A lysine projects from a helix of the molybdopterin synthase sulfur carrier subunit of Gammaproteobacteria, a positive charge in a site rich in serines, threonines and acidic residues. The binder facing it is an antibody Fv. Structures and binding outcomes alike come from computation, not measurement.

Target sequence: MTVKIVFFANLREALGVDSVDLQVSGSSSVSTLISQLAKRYSSEWLELLTAENIRIAVNHEMINEDAVVVDGDEVAFFPPVTGG

Starting Fv: VH: EVQLVESGGGLVQPGGSLRLSCAASGFTISDYYMHWVRQAPGKGLEWVASIRTSRGSTYYADSVKGRFTISADTSKNTAYLQMNSLRAEDTAVYYCARSDGIADDYWGQGTLVTVSS VL: DIQMTQSPSSLSASVGDRVTITCRASQRLSVRQFLAWYQQKPGKAPKLLIYSADLLESGVPSRFSGSRSGTDFTLTISSLQPEDFATYYCQQSSASGLATFGQGTKVEIK

Folding the sequences together gives this model.
Amino acid sequence: MTVKIVFFANLREALGVDSVDLQVSGSSSVSTLISQLAKRYSSEWLELLTAENIRIAVNHEMINEDAVVVDGDEVAFFPPVTGG
Amino acid sequence: EVQLVESGGGLVQPGGSLRLSCAASGFTISDYYMHWVRQAPGKGLEWVASIRTSRGSTYYADSVKGRFTISADTSKNTAYLQMNSLRAEDTAVYYCARSDGIADDYWGQGTLVTVSS
Amino acid sequence: DIQMTQSPSSLSASVGDRVTITCRASQRLSVRQFLAWYQQKPGKAPKLLIYSADLLESGVPSRFSGSRSGTDFTLTISSLQPEDFATYYCQQSSASGLATFGQGTKVEIK
């Protein structure tokens, strides 16, 4: 299973990449993808991708809770809205 | 080889204090969370406290908040649990564990704390 | 505040049996909350088996697997071995450092 992960705005600068293709076995969830990214790269990735009020979309639709992802899905991360 | 060694357990009277140590080797504690998890005799696991040593952020279970303090000394690669105002229900084996923020992948063998008159 | 309710509290099984243990979260987990499974043998520290609900820890036999459905999380042992008689715990943890364990499930020899 392959999922494309895309980062927007200042997340691209903080993480140093625009996107990652992640190969995983079986069905997965957004939290599982975050776990795999954190283990592959660093705990800083965990902190950035799980920041309070982080915004996440699966196939261009925003999610509010953890979501199931399937082969070929795109998961996008957006930084929290400014104004806090 | 990752290793965690707890020490400092013993017998203490109610209202007393005790300081536990967790000496880490094979990794640098500043790269991880360090957790204390306890297990009363014949009972399940209970998370007690966590520290993210690089930022000094600390977190406590409600049952110990205000009485216990978790800390770390990165120069000694050691985490600590200061336990004050101890109660009989604090009697447990205290484990130290390493966490990447997702799960506790390495554990020590535990140190026994007995709070009894 | 998330509570993890684990079931059954104990079970008896024979070598070769398929064993299923369930952990129910009091509410749906967010992307910041992770579910892990641990094995503990008497007198020993817990050992991580599964992280992030369904990812197998390195060195853990493939007969262990995890799954999720809604607020229910399941640990499955596909063919129980003699060394698998132990107590199993689920744990919910948050990226902000908070954690909660289930009450445990003791797997005993029949």

Binder residues are marked HC (heavy chain) or LC (light chain), and unmarked residues belong to the target. Numbering is sequential along each chain. The parent sequence is the best design so far.

The first mutant changes HC Gly101 to Asp and LC Tyr51 to Arg. The glycine grazes Leu46, and the tyrosine rests against that lysine, Lys39. Against the parent sequence, the pair is predicted to lose heavily on binding. No reliable pose emerges, so contacts cannot explain the loss, though arginine might repel Lys39.

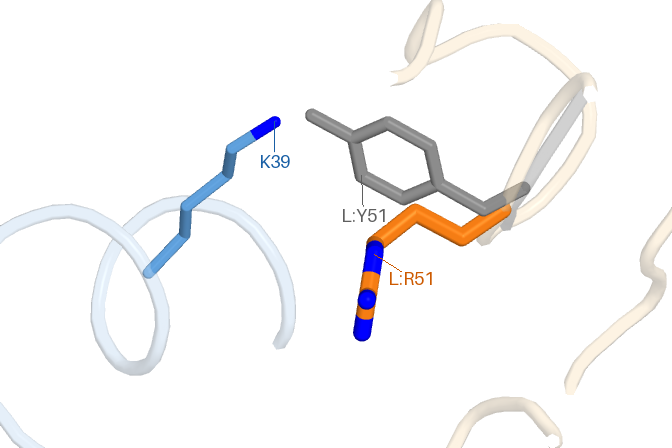
LC Tyr51 to Arg beside Lys39, with the old side chain gray, the new one orange and target residues blue. Each close-up shows one of several predicted models, with close polar atoms joined by dashes; the discussion ignores those that don't recur across predictions.

Next come HC Tyr33 to Arg and LC Asp54 to Thr. The tyrosine has no stable contact, while the aspartate brushes Ser27 and Thr32. This variant is expected to bind better and becomes the parent sequence. The arginine finds no steady partner and the threonine only skims Thr32, leaving the gain unexplained.

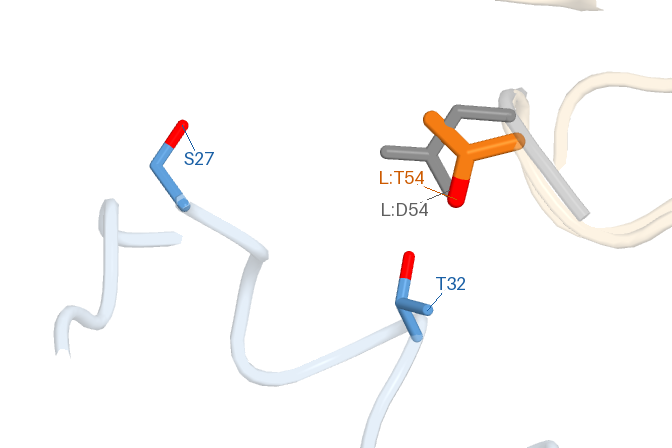
LC Asp54 to Thr near Ser27 and Thr32.

LC Gln33 to Lys accompanies LC Leu55 to Val. The glutamine grazes Ser31, and the leucine lies against Thr32 and Gln36. Carrying both, the binder forms a weaker predicted interaction than its parent. Lysine stays peripheral and valine hardly reaches the helix, suggesting that leucine's length is useful.

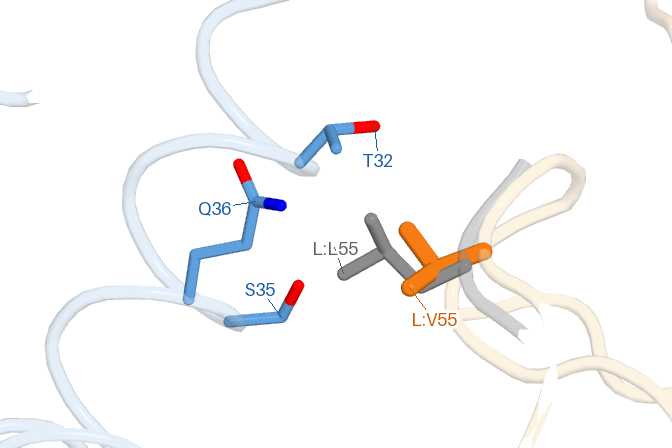
LC Leu55 to Val with Thr32, Ser35 and Gln36.

In CDR-L1, LC Arg28 to Gln joins LC Arg32 to Leu. The former arginine pairs with Glu65; the latter hydrogen-bonds to the backbone of Thr50 and Ala51. The mutant loses by a wide margin in computed binding. Glutamine touches Glu65 without a salt bridge, and leucine meets Thr50 and Ile54. Leucine's side chain cannot donate hydrogen bonds, plausibly part of the cost.

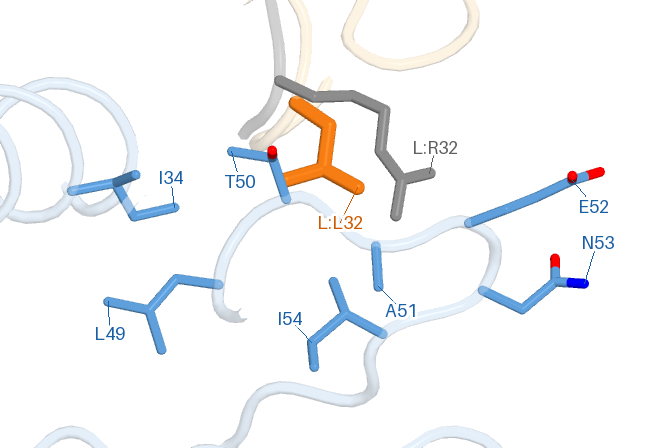
LC Arg32 to Leu near Thr50, Ala51, Glu52 and Ile54.

Another mutant combines LC Arg28 to Glu, at the Glu65 salt bridge, with LC Phe34 to Val, where the ring covers Ser31 and Leu46. It is predicted to be far less able to bind. The glutamate makes no lasting contact, and valine merely brushes Ser35. Charge repulsion and lost nonpolar packing may both contribute.

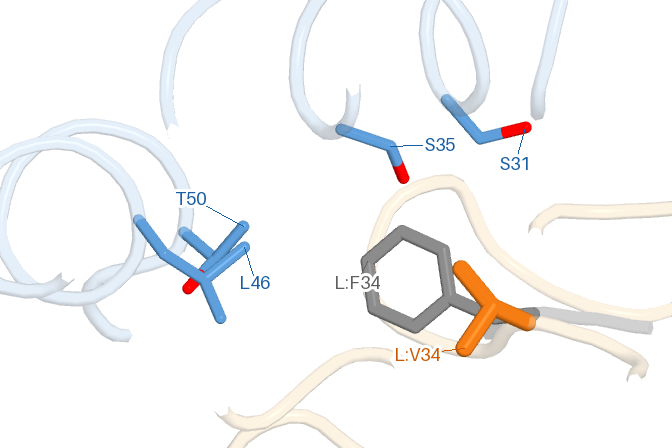
LC Phe34 to Val with Ser31, Ser35, Leu46 and Thr50.

LC Arg28 to Asn alters the same salt bridge, alongside LC Ser30 to Asp, where serine skims Ser31 and Asp66. The modelled interaction roughly matches that of the parent, which is retained. Asparagine hydrogen-bonds to Glu65, and aspartate grazes Asn64 and Asp66. A neutral donor can apparently stand in for the ion pair.

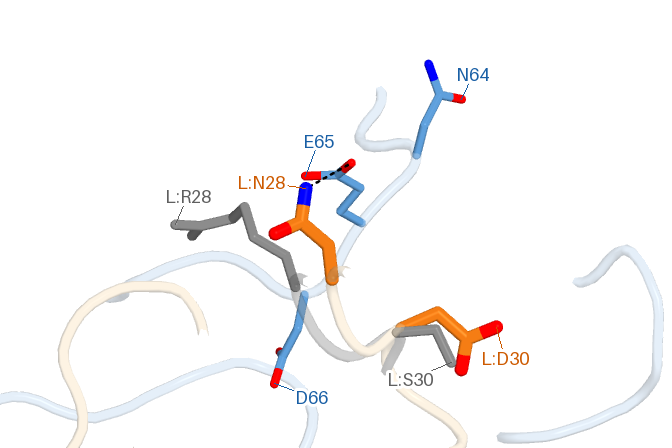
LC Arg28 to Asn and LC Ser30 to Asp beside Asn64, Glu65 and Asp66.

HC Ser54 to Asn comes with LC Gln33 to Ser. The original serine has no steady partner, and the glutamine just reaches Ser31. Predicted binding about ties, and the parent stays. Contacts remain marginal, which probably explains the tolerance.

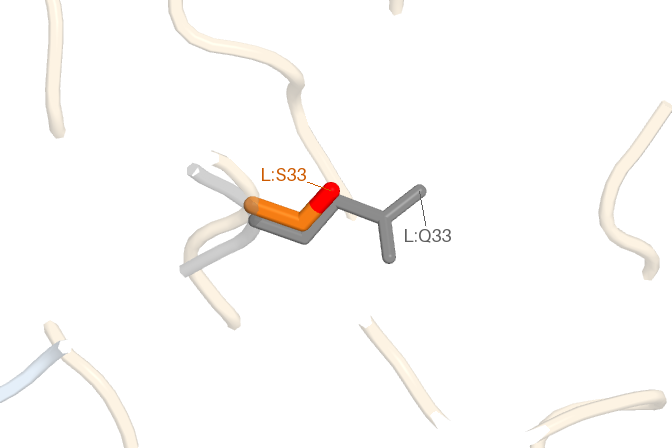
LC Gln33 to Ser, with no target residue close enough to draw.

The next replacements are HC Asp100 to Ser, LC Ser52 to Gly and LC Thr54 to Ile. Beforehand, the aspartate pairs with Lys39, the serine hydrogen-bonds to Thr32 and Ser35, and the threonine skims Thr32. The variant is expected to bind better and is carried forward. It gives up that salt bridge and the Ser35 bond, but glycine keeps the backbone bond to Thr32, and isoleucine spreads over Ser27, Ser28 and Thr32. LC Phe34 also gains Ile34, and LC Tyr51 gains Ser35. Broader packing seems to outweigh the polar losses, though no replacement can be credited alone.

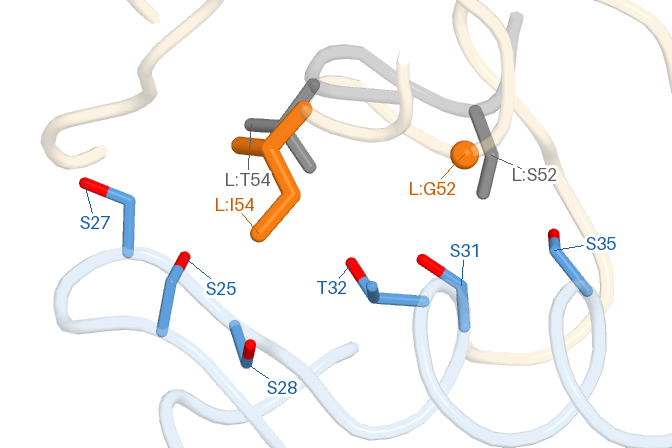
LC Ser52 to Gly and LC Thr54 to Ile near Ser27, Ser28, Thr32 and Ser35.

HC Ile102 to Tyr is paired with LC Ala99 to Leu. The isoleucine, in CDR-H3, sits on Ser35 and Leu46; the alanine has no stable contact. With both replacements, the computed interaction is stronger, making this the parent sequence. The new leucine stays unengaged, while tyrosine additionally covers Ala38 and Lys39. HC Arg33 now pairs with Glu47, HC Arg52 gains Glu44, and HC Arg55 switches from Glu47 to Glu44. The broad ring and rearranged salt bridges may both help.

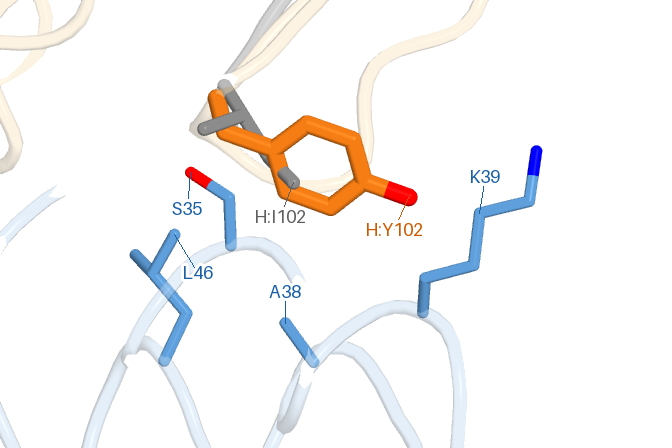
HC Ile102 to Tyr with Ser35, Ala38, Lys39 and Leu46.

HC Tyr102 to Ile and LC Ile54 to Thr replace that ring and the side chain covering Ser27, Ser28 and Thr32. Against the parent, they lose on predicted binding. The new isoleucine misses Ala38 and Lys39, threonine only brushes Thr32, and the Glu44 salt bridges disappear. The smaller residues probably cover too little surface.

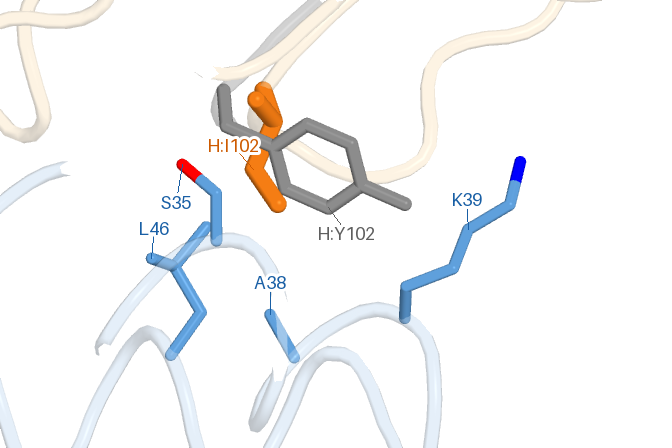
HC Tyr102 to Ile with Ser35, Ala38, Lys39 and Leu46.

HC Tyr102 to Phe removes the hydroxyl from the helix-facing ring, while LC Val31 to Ile enlarges a residue nestled against Val30, Ile56 and Ile63. The variant is modelled as less able to bind. Phenylalanine misses Leu46, isoleucine trades Ile63 for Asp66, and the Glu44 salt bridges are lost. Either replacement could be disturbing a close fit.

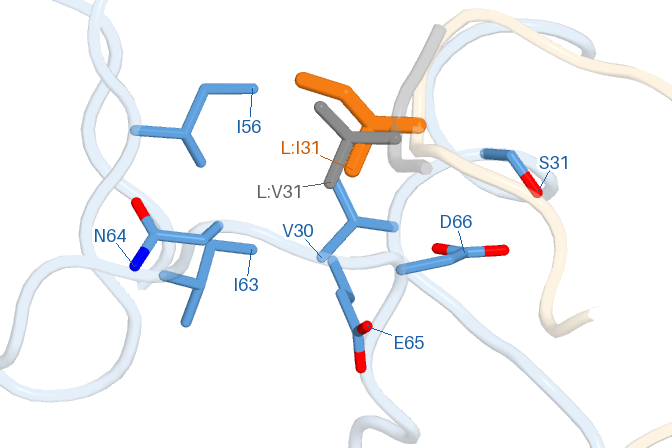
LC Val31 to Ile among Val30, Ile56, Ile63 and Asp66.

HC Arg52 to Glu, LC Arg28 to Lys and LC Ile54 to Leu come together. The HC arginine engages Ser43, Glu44 and Glu47, the LC arginine leans on Glu65, and the isoleucine covers Ser27, Ser28 and Thr32. The binder's predicted interaction is weaker than the parent's. Lysine pairs with Glu65, but leucine misses Ser27, and the glutamate lies near Glu47, where repulsion is likely.

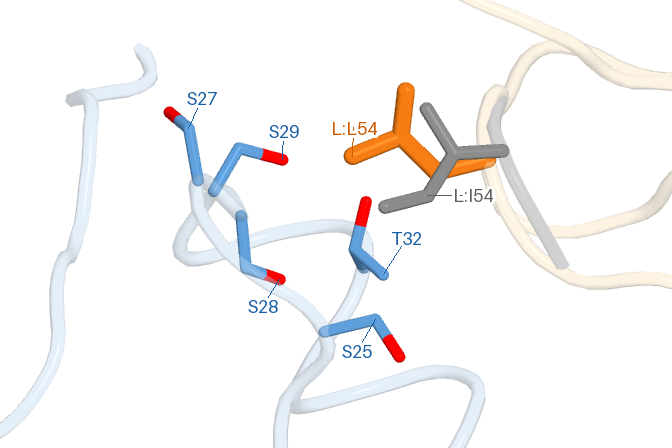
LC Ile54 to Leu near Ser27, Ser28 and Thr32.

HC Arg55 to Tyr is combined with LC Ser30 to Trp. The arginine pairs with Glu44, and the serine skirts Asn64, Glu65 and Asp66. The mutant loses heavily on computed binding. Tyrosine hydrogen-bonds to Glu47 and tryptophan lies over Ile63, Asn64 and Glu65, yet HC Arg33 loses Glu47, HC Arg52 loses Glu44 and HC Tyr102 loses Leu46. The bulky rings may gain local contacts by unseating others.

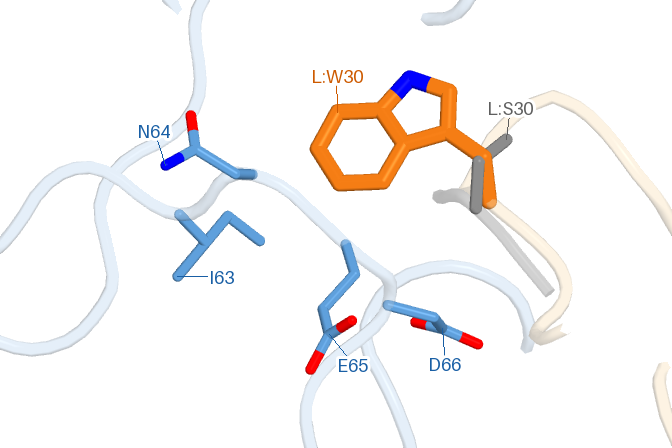
LC Ser30 to Trp beside Ile63, Asn64, Glu65 and Asp66.

A further mutant carries HC Arg52 to Ile, LC Arg28 to Asn and LC Arg32 to Tyr. These arginines respectively meet Ser43, Glu44 and Glu47; Glu65; and the backbone of Thr50, Ala51 and Ile54. The variant is expected to bind about as well and is not adopted. Isoleucine scarcely reaches Glu47, but HC Arg55 shifts onto it, and asparagine bonds to Glu65. Tyrosine keeps the Ile54 backbone bond, rests on Thr50 and Ile56, and removes a positive charge near the target's Arg55. Gains and losses plausibly cancel.

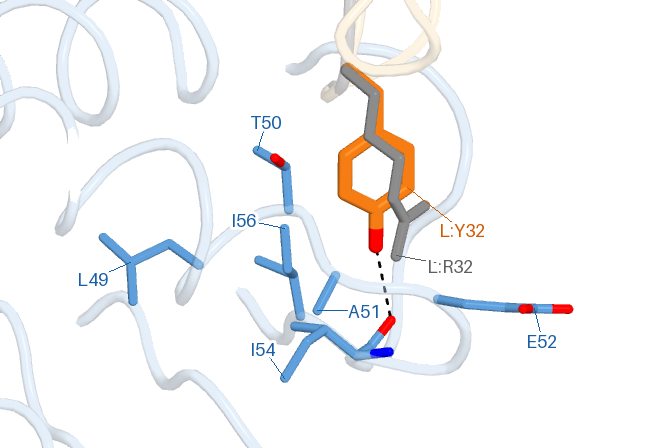
LC Arg32 to Tyr near Thr50, Ala51, Ile54 and Ile56.

HC Tyr102 to Met accompanies LC Glu57 to Tyr. Both original residues contact Lys39, the ring by packing and the glutamate by a salt bridge. The predicted interaction is far weaker than the parent's. Without a dependable pose the cause is uncertain, though removing these partners of Lys39 is a candidate.

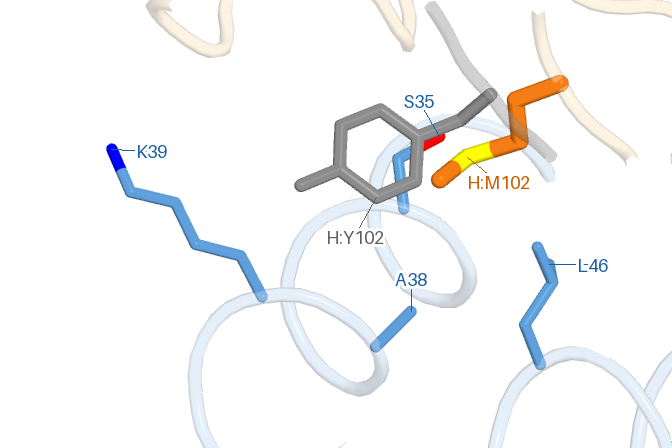
HC Tyr102 to Met with Ser35, Ala38, Lys39 and Leu46.

The best design overall is the ninth mutant, which has a confidently modelled interface and far better predicted binding than the start. Its accumulated replacements give HC Arg33, HC Ser100, HC Tyr102, LC Gly52, LC Ile54 and LC Leu99.

Final Fv: VH: EVQLVESGGGLVQPGGSLRLSCAASGFTISDYRMHWVRQAPGKGLEWVASIRTSRGSTYYADSVKGRFTISADTSKNTAYLQMNSLRAEDTAVYYCARSSGYADDYWGQGTLVTVSS VL: DIQMTQSPSSLSASVGDRVTITCRASQRLSVRQFLAWYQQKPGKAPKLLIYGAILLESGVPSRFSGSRSGTDFTLTISSLQPEDFATYYCQQSSASGLLTFGQGTKVEIK

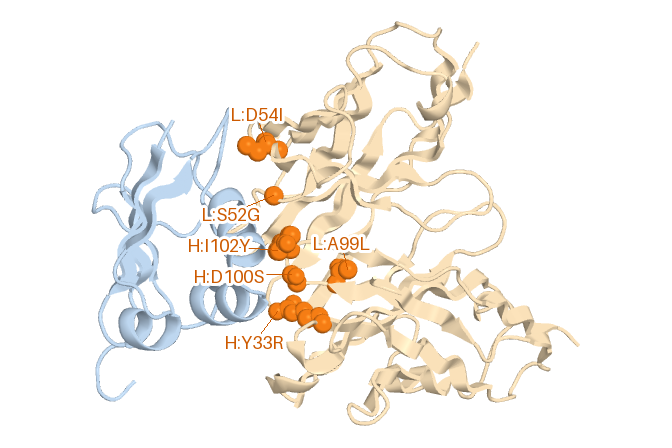
The final complex, with the target pale blue, the binder pale orange and side chains that differ from the start as orange spheres.

The predictions favor broad packing along the helix bearing Lys39: tyrosines at HC 102 and LC 51, phenylalanine at LC 34, isoleucine at LC 54 and leucine at LC 55, with LC Glu57 answering the lysine's charge. Valine suits LC 31 against Val30, Ile56 and Ile63. Positive charge among HC 33, HC 52 and HC 55 complements Glu44 and Glu47, although HC Arg52 appears replaceable in some combinations. Hydrogen-bond donors of suitable reach are favored at LC 32 (arginine or tyrosine) and LC 28 (arginine or asparagine).

Because the replacements come in groups, each preference is an inference. On that basis, the predictions argue against acids facing Glu47 or Glu65, smaller side chains on the helix, and bulky rings introduced together at HC 55 and LC 30.